Scientist: What is the target, and where is the site?

Colleague: It's a TonB C-terminal domain-containing protein from Chondromyces apiculatus. The site spans a helical surface, a strand and a loop near the N-terminus. All structures and binding changes here are computed, not measured.

Scientist: The target sequence is: MVMNNAMTAKDAGSSDRLYSILEVVKSNRDSFRCCFDLYARNNRGAKGRLAFQIKLDPEGKFMEAKIKQDESDITAGEVESCMTDLVKTISWPKSPSGKETLYTHRFDFKPKN

The starting minibinder, 82 residues long, is: GAEIDRLADELAERISREDLRELVDELEAAVEGKISAQELFDKIQGIGDRMSDRAFKIWVRLRRLLRNRRNVRRLRRRLRAQ

Computed backbone of the complex, before any changes:
Amino acid sequence: MVMNNAMTAKDAGSSDRLYSILEVVKSNRDSFRCCFDLYARNNRGAKGRLAFQIKLDPEGKFMEAKIKQDESDITAGEVESCMTDLVKTISWPKSPSGKETLYTHRFDFKPKN
Amino acid sequence: GAEIDRLADELAERISREDLRELVDELEAAVEGKISAQELFDKIQGIGDRMSDRAFKIWVRLRRLLRNRRNVRRLRRRLRAQ
């Protein structure tokens, strides 16, 4: 018996959506980094993981965003607010499946200075 | 076929051998049903984020061709020959 929860045509379509969102995050990575840099200016030694979760409706409109505290070294509310405001300004692709999108981007911030 | 080989060669020129091995290993697990598409993405997101824009576009195109075991095995064979 084969348990099939693998890459089907339907699963592949889901995967394409995640990569399209990754592409948008990559094109805005300097802006996301800026949120960390602003925090780090007043928080010497700040560094590490930040798992940022974004929820988008089927049209690509913002629903919510948060830092996943259990997966992050950086959990400051001001970083969360900065990144959330950024996400609200970004034009996200529509969901090809017609479903909501739950996406987590895992940053690993190193200090500049 | 031939498109997979070309894109694989182009990608292999632009990312580390270690990252390429990890992409293939996780993709194979996904097509075999061992991990979900979300789990695959979570495991390889860091590699995609580290790619140059050029490499990432190549990877996205290549990945769309790798929706079945036969094509993933073709990719693995191509990369071993290098």

Any binding benefit from D53E, in the binder's fourth helix?

Colleague: The starting binder can't be placed reliably on the target, so Asp53's partners are unknown. No predicted benefit, no harm. The longer acid leaves the placement unresolved, and the parent sequence, our best so far, stays.

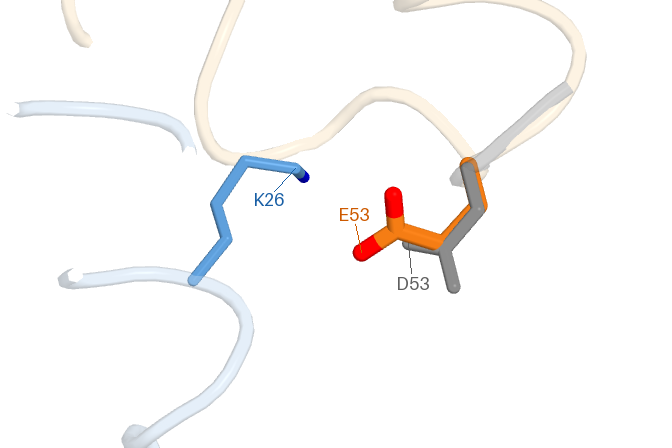
D53E near target Lys26, with the old side chain gray, the new one orange and target residues blue. These views use one predicted model apiece and draw its polar contacts as dashes; some don't hold up in repeat predictions, and the text doesn't count them.

Scientist: Should I expect V31W/Q45M, in helices 2 and 3, to boost binding?

Colleague: Neither original residue has dependable contacts. No, expect a decline. The mutant's placement is uncertain too, so I can't blame either mutation.

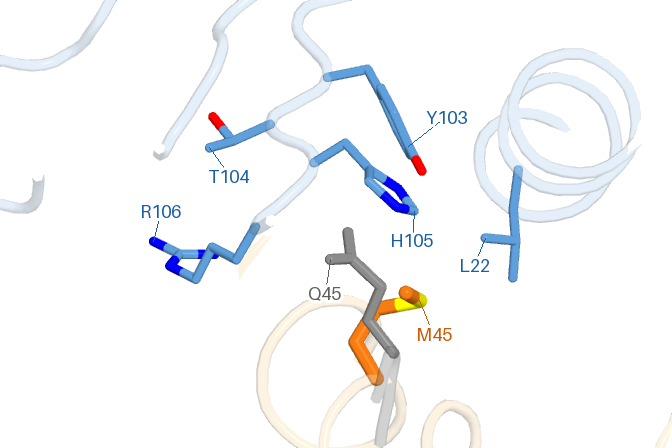
Q45M with target Leu22 and Tyr103 through Arg106.

Scientist: Tell me whether G33T affects how the binder binds the target.

Colleague: Gly33 sits in a binder loop, its contacts unknown. Predicted binding weakens. The loop may need glycine's flexibility, but there's no trustworthy complex to check.

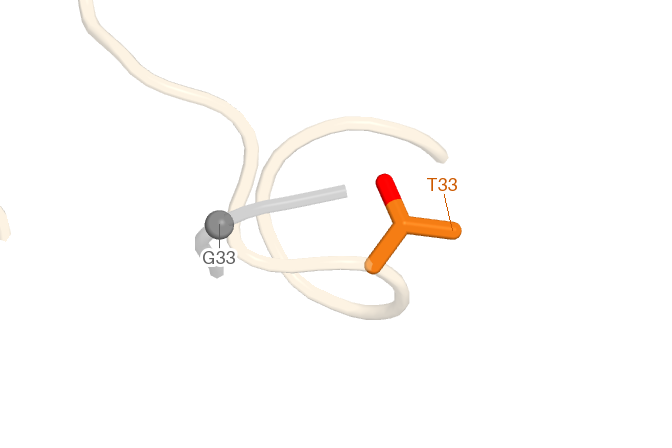
G33T, with the old binder laid onto the new pose and no target residue close enough to draw.

Scientist: Could L40I give the binder a tighter hold?

Colleague: Leu40, in helix 3, has no assignable partners. No, the predicted hold is looser. The docking remains unclear, and so does the reason.

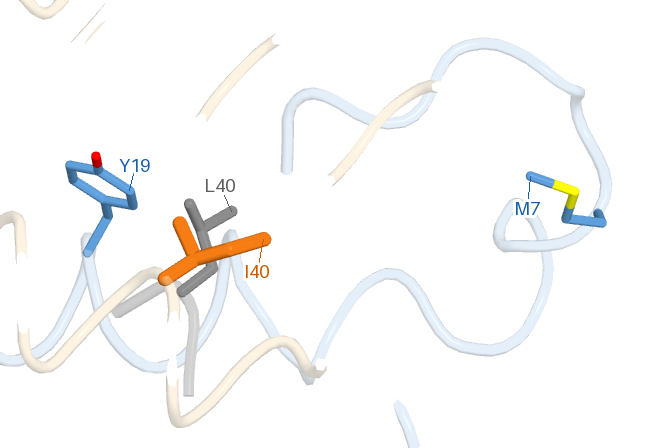
L40I with target Met7 and Tyr19.

Scientist: Quick sanity check on I44V: gain, loss, or wash?

Colleague: Ile44 is also in helix 3, its contacts unresolved. A predicted gain, so this mutant becomes the parent sequence. The binder now adopts a credible position, with Val44 grazing target Tyr19. The smaller side chain may help it settle, though so light a contact explains little.

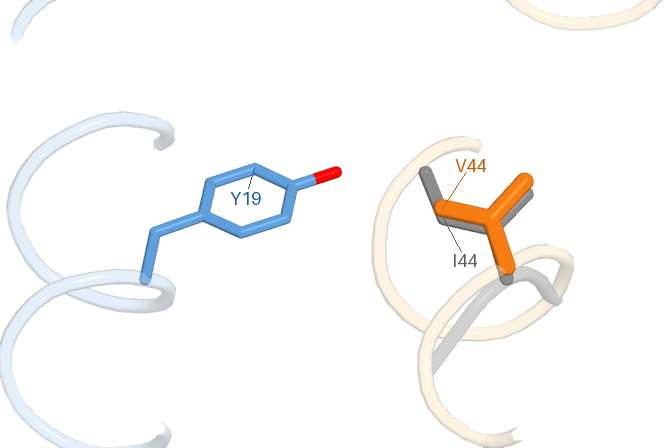
I44V beside target Tyr19.

Scientist: Any binding penalty from E26A?

Colleague: Binder Glu26, in helix 2, makes no lasting contact with the target. Yes, a large predicted penalty, and the placement becomes unreliable. Contacts don't explain it; perhaps the glutamate supports the binder's own fold.

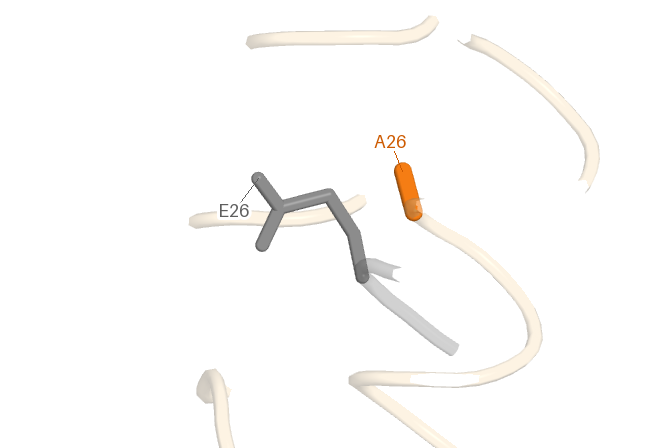
E26A, with no target residue close enough to draw.

Scientist: Any benefit from Q45L/R64K?

Colleague: Gln45 rests against target Leu22 and His105, while Arg64, in helix 4, forms a salt bridge with target Asp16. None. The pair is a major predicted liability, leaving no dependable docking. Leucine lacks glutamine's polar amide and lysine offers fewer hydrogen bonds than arginine, so either could be responsible.

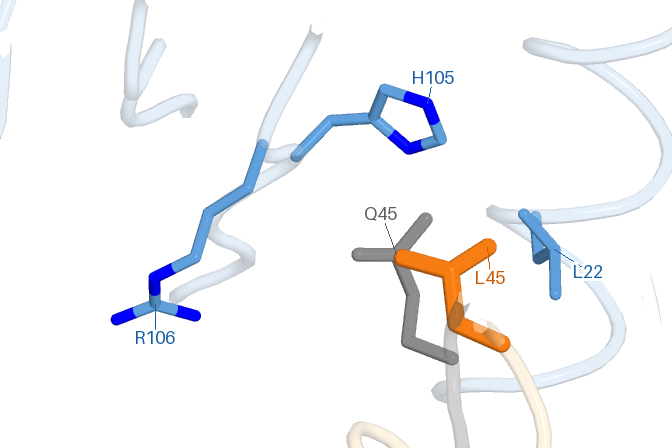
Q45L with target Leu22, His105 and Arg106.

Scientist: Should I expect a boost from R63Y?

Colleague: Arg63, in helix 4, hydrogen-bonds to target Ser15 and lies against Tyr19. No, expect weaker binding. The mutant has no clear placement; possibly a rigid ring can't reproduce arginine's polar reach in this parent sequence.

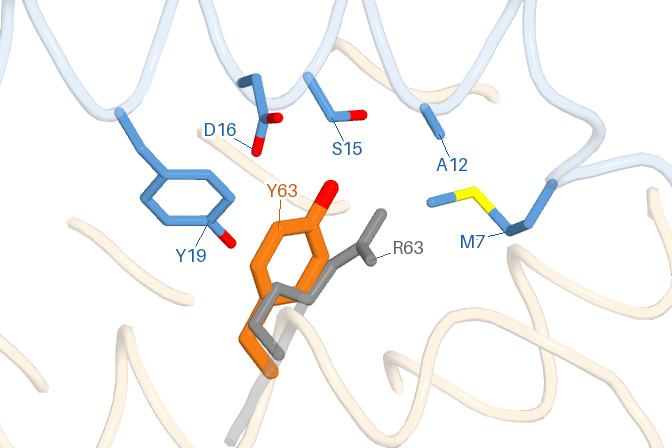
R63Y with target Met7, Ala12, Ser15, Asp16 and Tyr19.

Scientist: Tell me whether G48L affects binding.

Colleague: Gly48, in helix 3, makes a backbone hydrogen bond to target Lys26. It seems to: predicted binding improves, and the mutation joins the parent sequence. Leu48 keeps that bond and nestles against target Tyr19 and Leu22, while binder Val60 now meets Tyr19 too. Leucine probably covers hydrophobic surface that glycine leaves bare.

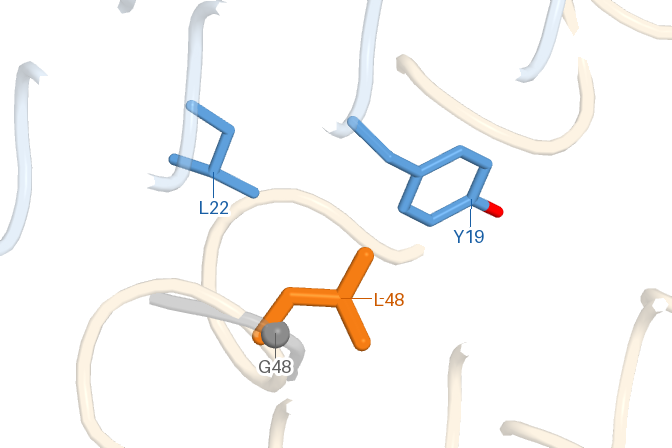
G48L with target Tyr19 and Leu22.

Scientist: Could E32F/D49T tighten the hold?

Colleague: Glu32, in helix 2, has no regular target partner. Asp49, in helix 3, makes backbone hydrogen bonds to target Lys26 and Arg29, and both touches and hydrogen-bonds to His105. Yes, a far tighter predicted hold, so both mutations carry forward.

Thr49 keeps those contacts except the His105 hydrogen bond, Phe32 doesn't engage the target, and binder Asp53 gains a salt bridge with target Arg29. Removing a nearby negative charge may favor that bridge, but neither mutation can take the credit alone.

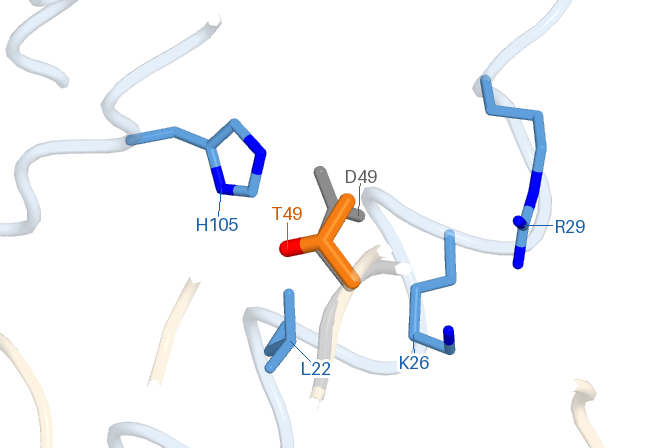
D49T with target Leu22, Lys26, Arg29 and His105.

Scientist: Quick check on R69L: gain, loss, or wash?

Colleague: Arg69, in helix 5, leans on Asn5 in the target's loop. A large predicted loss. Leu69 finds no stable contact, and the binder shifts. The long polar side chain may help anchor this edge of the interface.

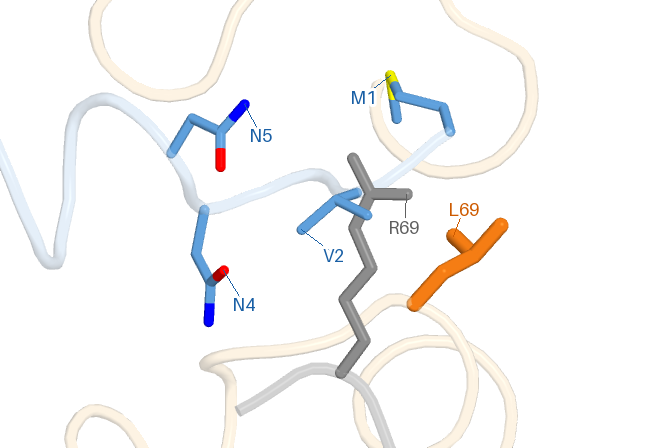
R69L with target Met1, Val2, Asn4 and Asn5.

Scientist: Any penalty from F56H/W59Y, both in helix 4?

Colleague: Phe56 sits against target Tyr19, Leu22, Glu23 and Lys26, while Trp59 just brushes Tyr19. Yes, a heavy predicted penalty. His56 touches and hydrogen-bonds to Glu23, as Tyr59 does with Tyr19. But binder Thr49 loses its Lys26 bond and His105 packing, and the Asp53 salt bridge goes. The new hydrogen bonds apparently can't make up for these and for phenylalanine's broad packing.

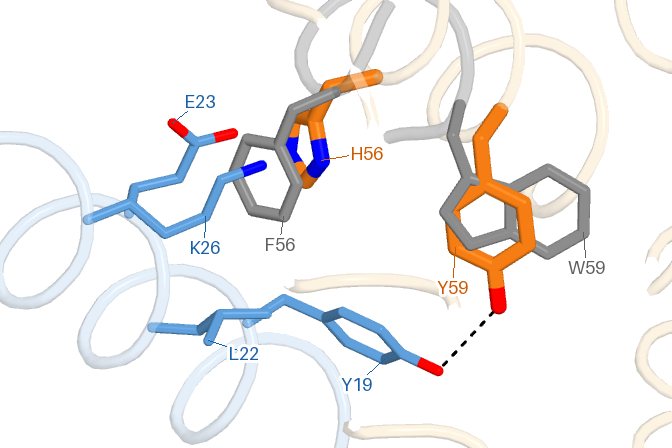
F56H/W59Y with target Tyr19, Leu22, Glu23 and Lys26.

Scientist: Any benefit from F56W/N68S?

Colleague: Phe56 has those same partners, and Asn68, in a binder loop, has no consistent one. None; it's a serious predicted liability. Trp56 reaches the same residues and Ser68 stays unengaged, but binder Asp53 loses its bridge and Val60 its contact with target Tyr19. The bigger ring may displace the helix, though N68S could contribute.

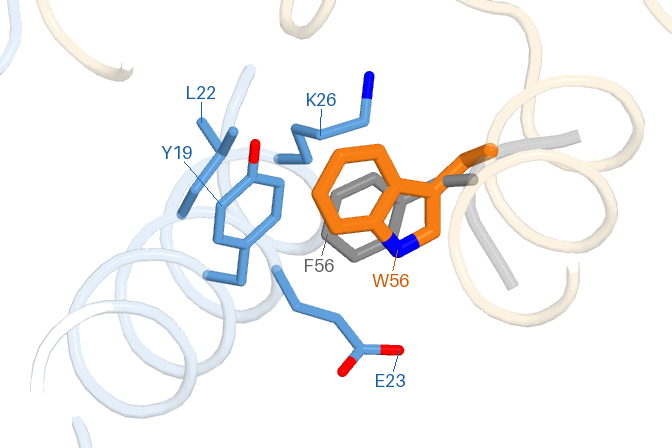
F56W with target Tyr19, Leu22, Glu23 and Lys26.

Scientist: Should I expect V44I to boost binding?

Colleague: That restores the original residue where Val44 skims target Tyr19. No, expect essentially no change, so valine stays. Isoleucine makes equally faint contact. Valine's earlier advantage apparently depends on the surrounding sequence.

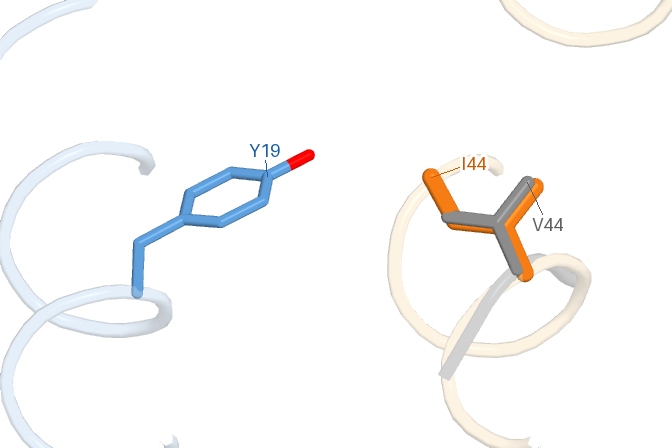
V44I beside target Tyr19.

Scientist: Tell me whether A37G/R63Y affects binding.

Colleague: Ala37, in helix 3, lightly contacts target Met7, Asp11 and Ser15. Arg63 now bridges to target Asp16 besides meeting Ser15 and Tyr19. The predictions show little effect, so the parent sequence stands.

Gly37 keeps the light contacts and Tyr63 retains only Tyr19, but binder Arg67 gains packing against target Met7 and a hydrogen bond to the Ala12 backbone. That may compensate. Since R63Y alone is unfavorable earlier, the tolerance could come from A37G or from the changed parent sequence.

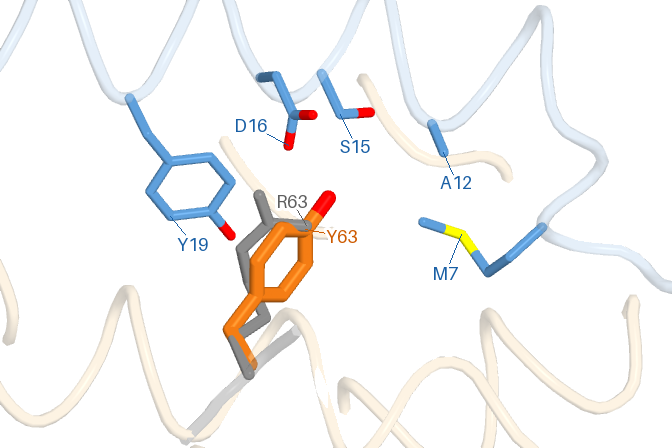
R63Y with target Met7, Ala12, Ser15, Asp16 and Tyr19.

Scientist: Could V60W give a tighter hold?

Colleague: Val60, in helix 4, rests on target Tyr19. No, a much looser predicted hold. Trp60 spreads across target Tyr19, Ser20 and Glu23, while binder Thr49 loses its packing against His105. The added bulk probably tilts the binder away from the strand.

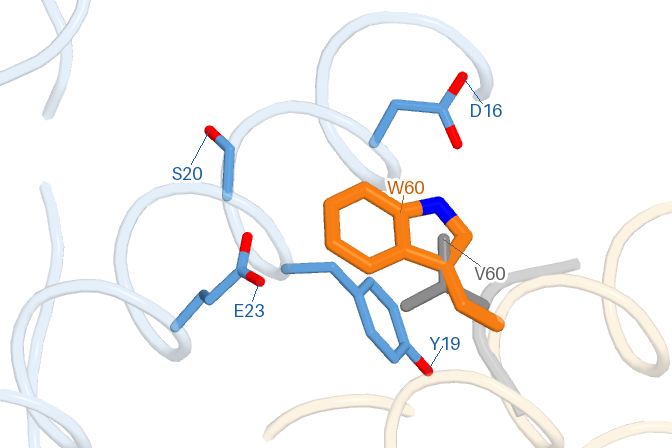
V60W with target Asp16, Tyr19, Ser20 and Glu23.

Scientist: Which design comes out best overall?

Colleague: The one carrying E32F/I44V/G48L/D49T, with a confidently modelled interface and far better predicted binding than the start. Its sequence is: GAEIDRLADELAERISREDLRELVDELEAAVFGKISAQELFDKVQGILTRMSDRAFKIWVRLRRLLRNRRNVRRLRRRLRAQ

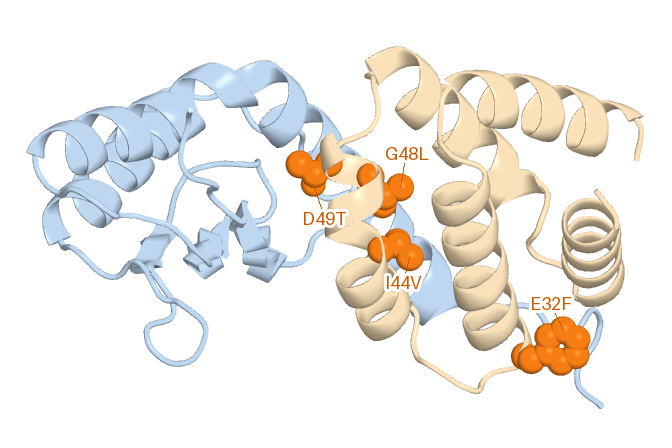
The final complex, with the target pale blue, the binder pale orange and side chains that differ from the start as orange spheres.

Scientist: So what does this target want from a binder?

Colleague: The predictions favor a hydrophobic center over target Tyr19 and Leu22, supplied by binder helices 3 and 4: phenylalanines at 41 and 56, leucine at 48 and compact valine at 60.

Polar contacts surround it. Along the target's strand, binder Asp42 pairs with Arg106, Gln45 hydrogen-bonds to the backbone of Thr104 and Arg106, and both Gln45 and Thr49 lie against His105. The binder's backbone at 48, 49 and 51 bonds to target Lys26. Charges are complementary, with binder Asp53 facing target Arg29, Lys57 facing Glu23, and Arg63 and Arg67 facing Asp16, while binder Arg69 reaches the loop at Asn5. Positions 41, 42, 51, 57 and 67 are never mutated, so their roles rest on modelled contacts alone.

The predictions argue against tryptophan at 60, leucine at 69 and alanine at 26, even though that last position has no lasting target contact. Less directly, because the mutations come in pairs, they favor keeping Gln45 and Phe56. They reward covering the hydrophobic patch with side chains that fit without disturbing the polar contacts around it.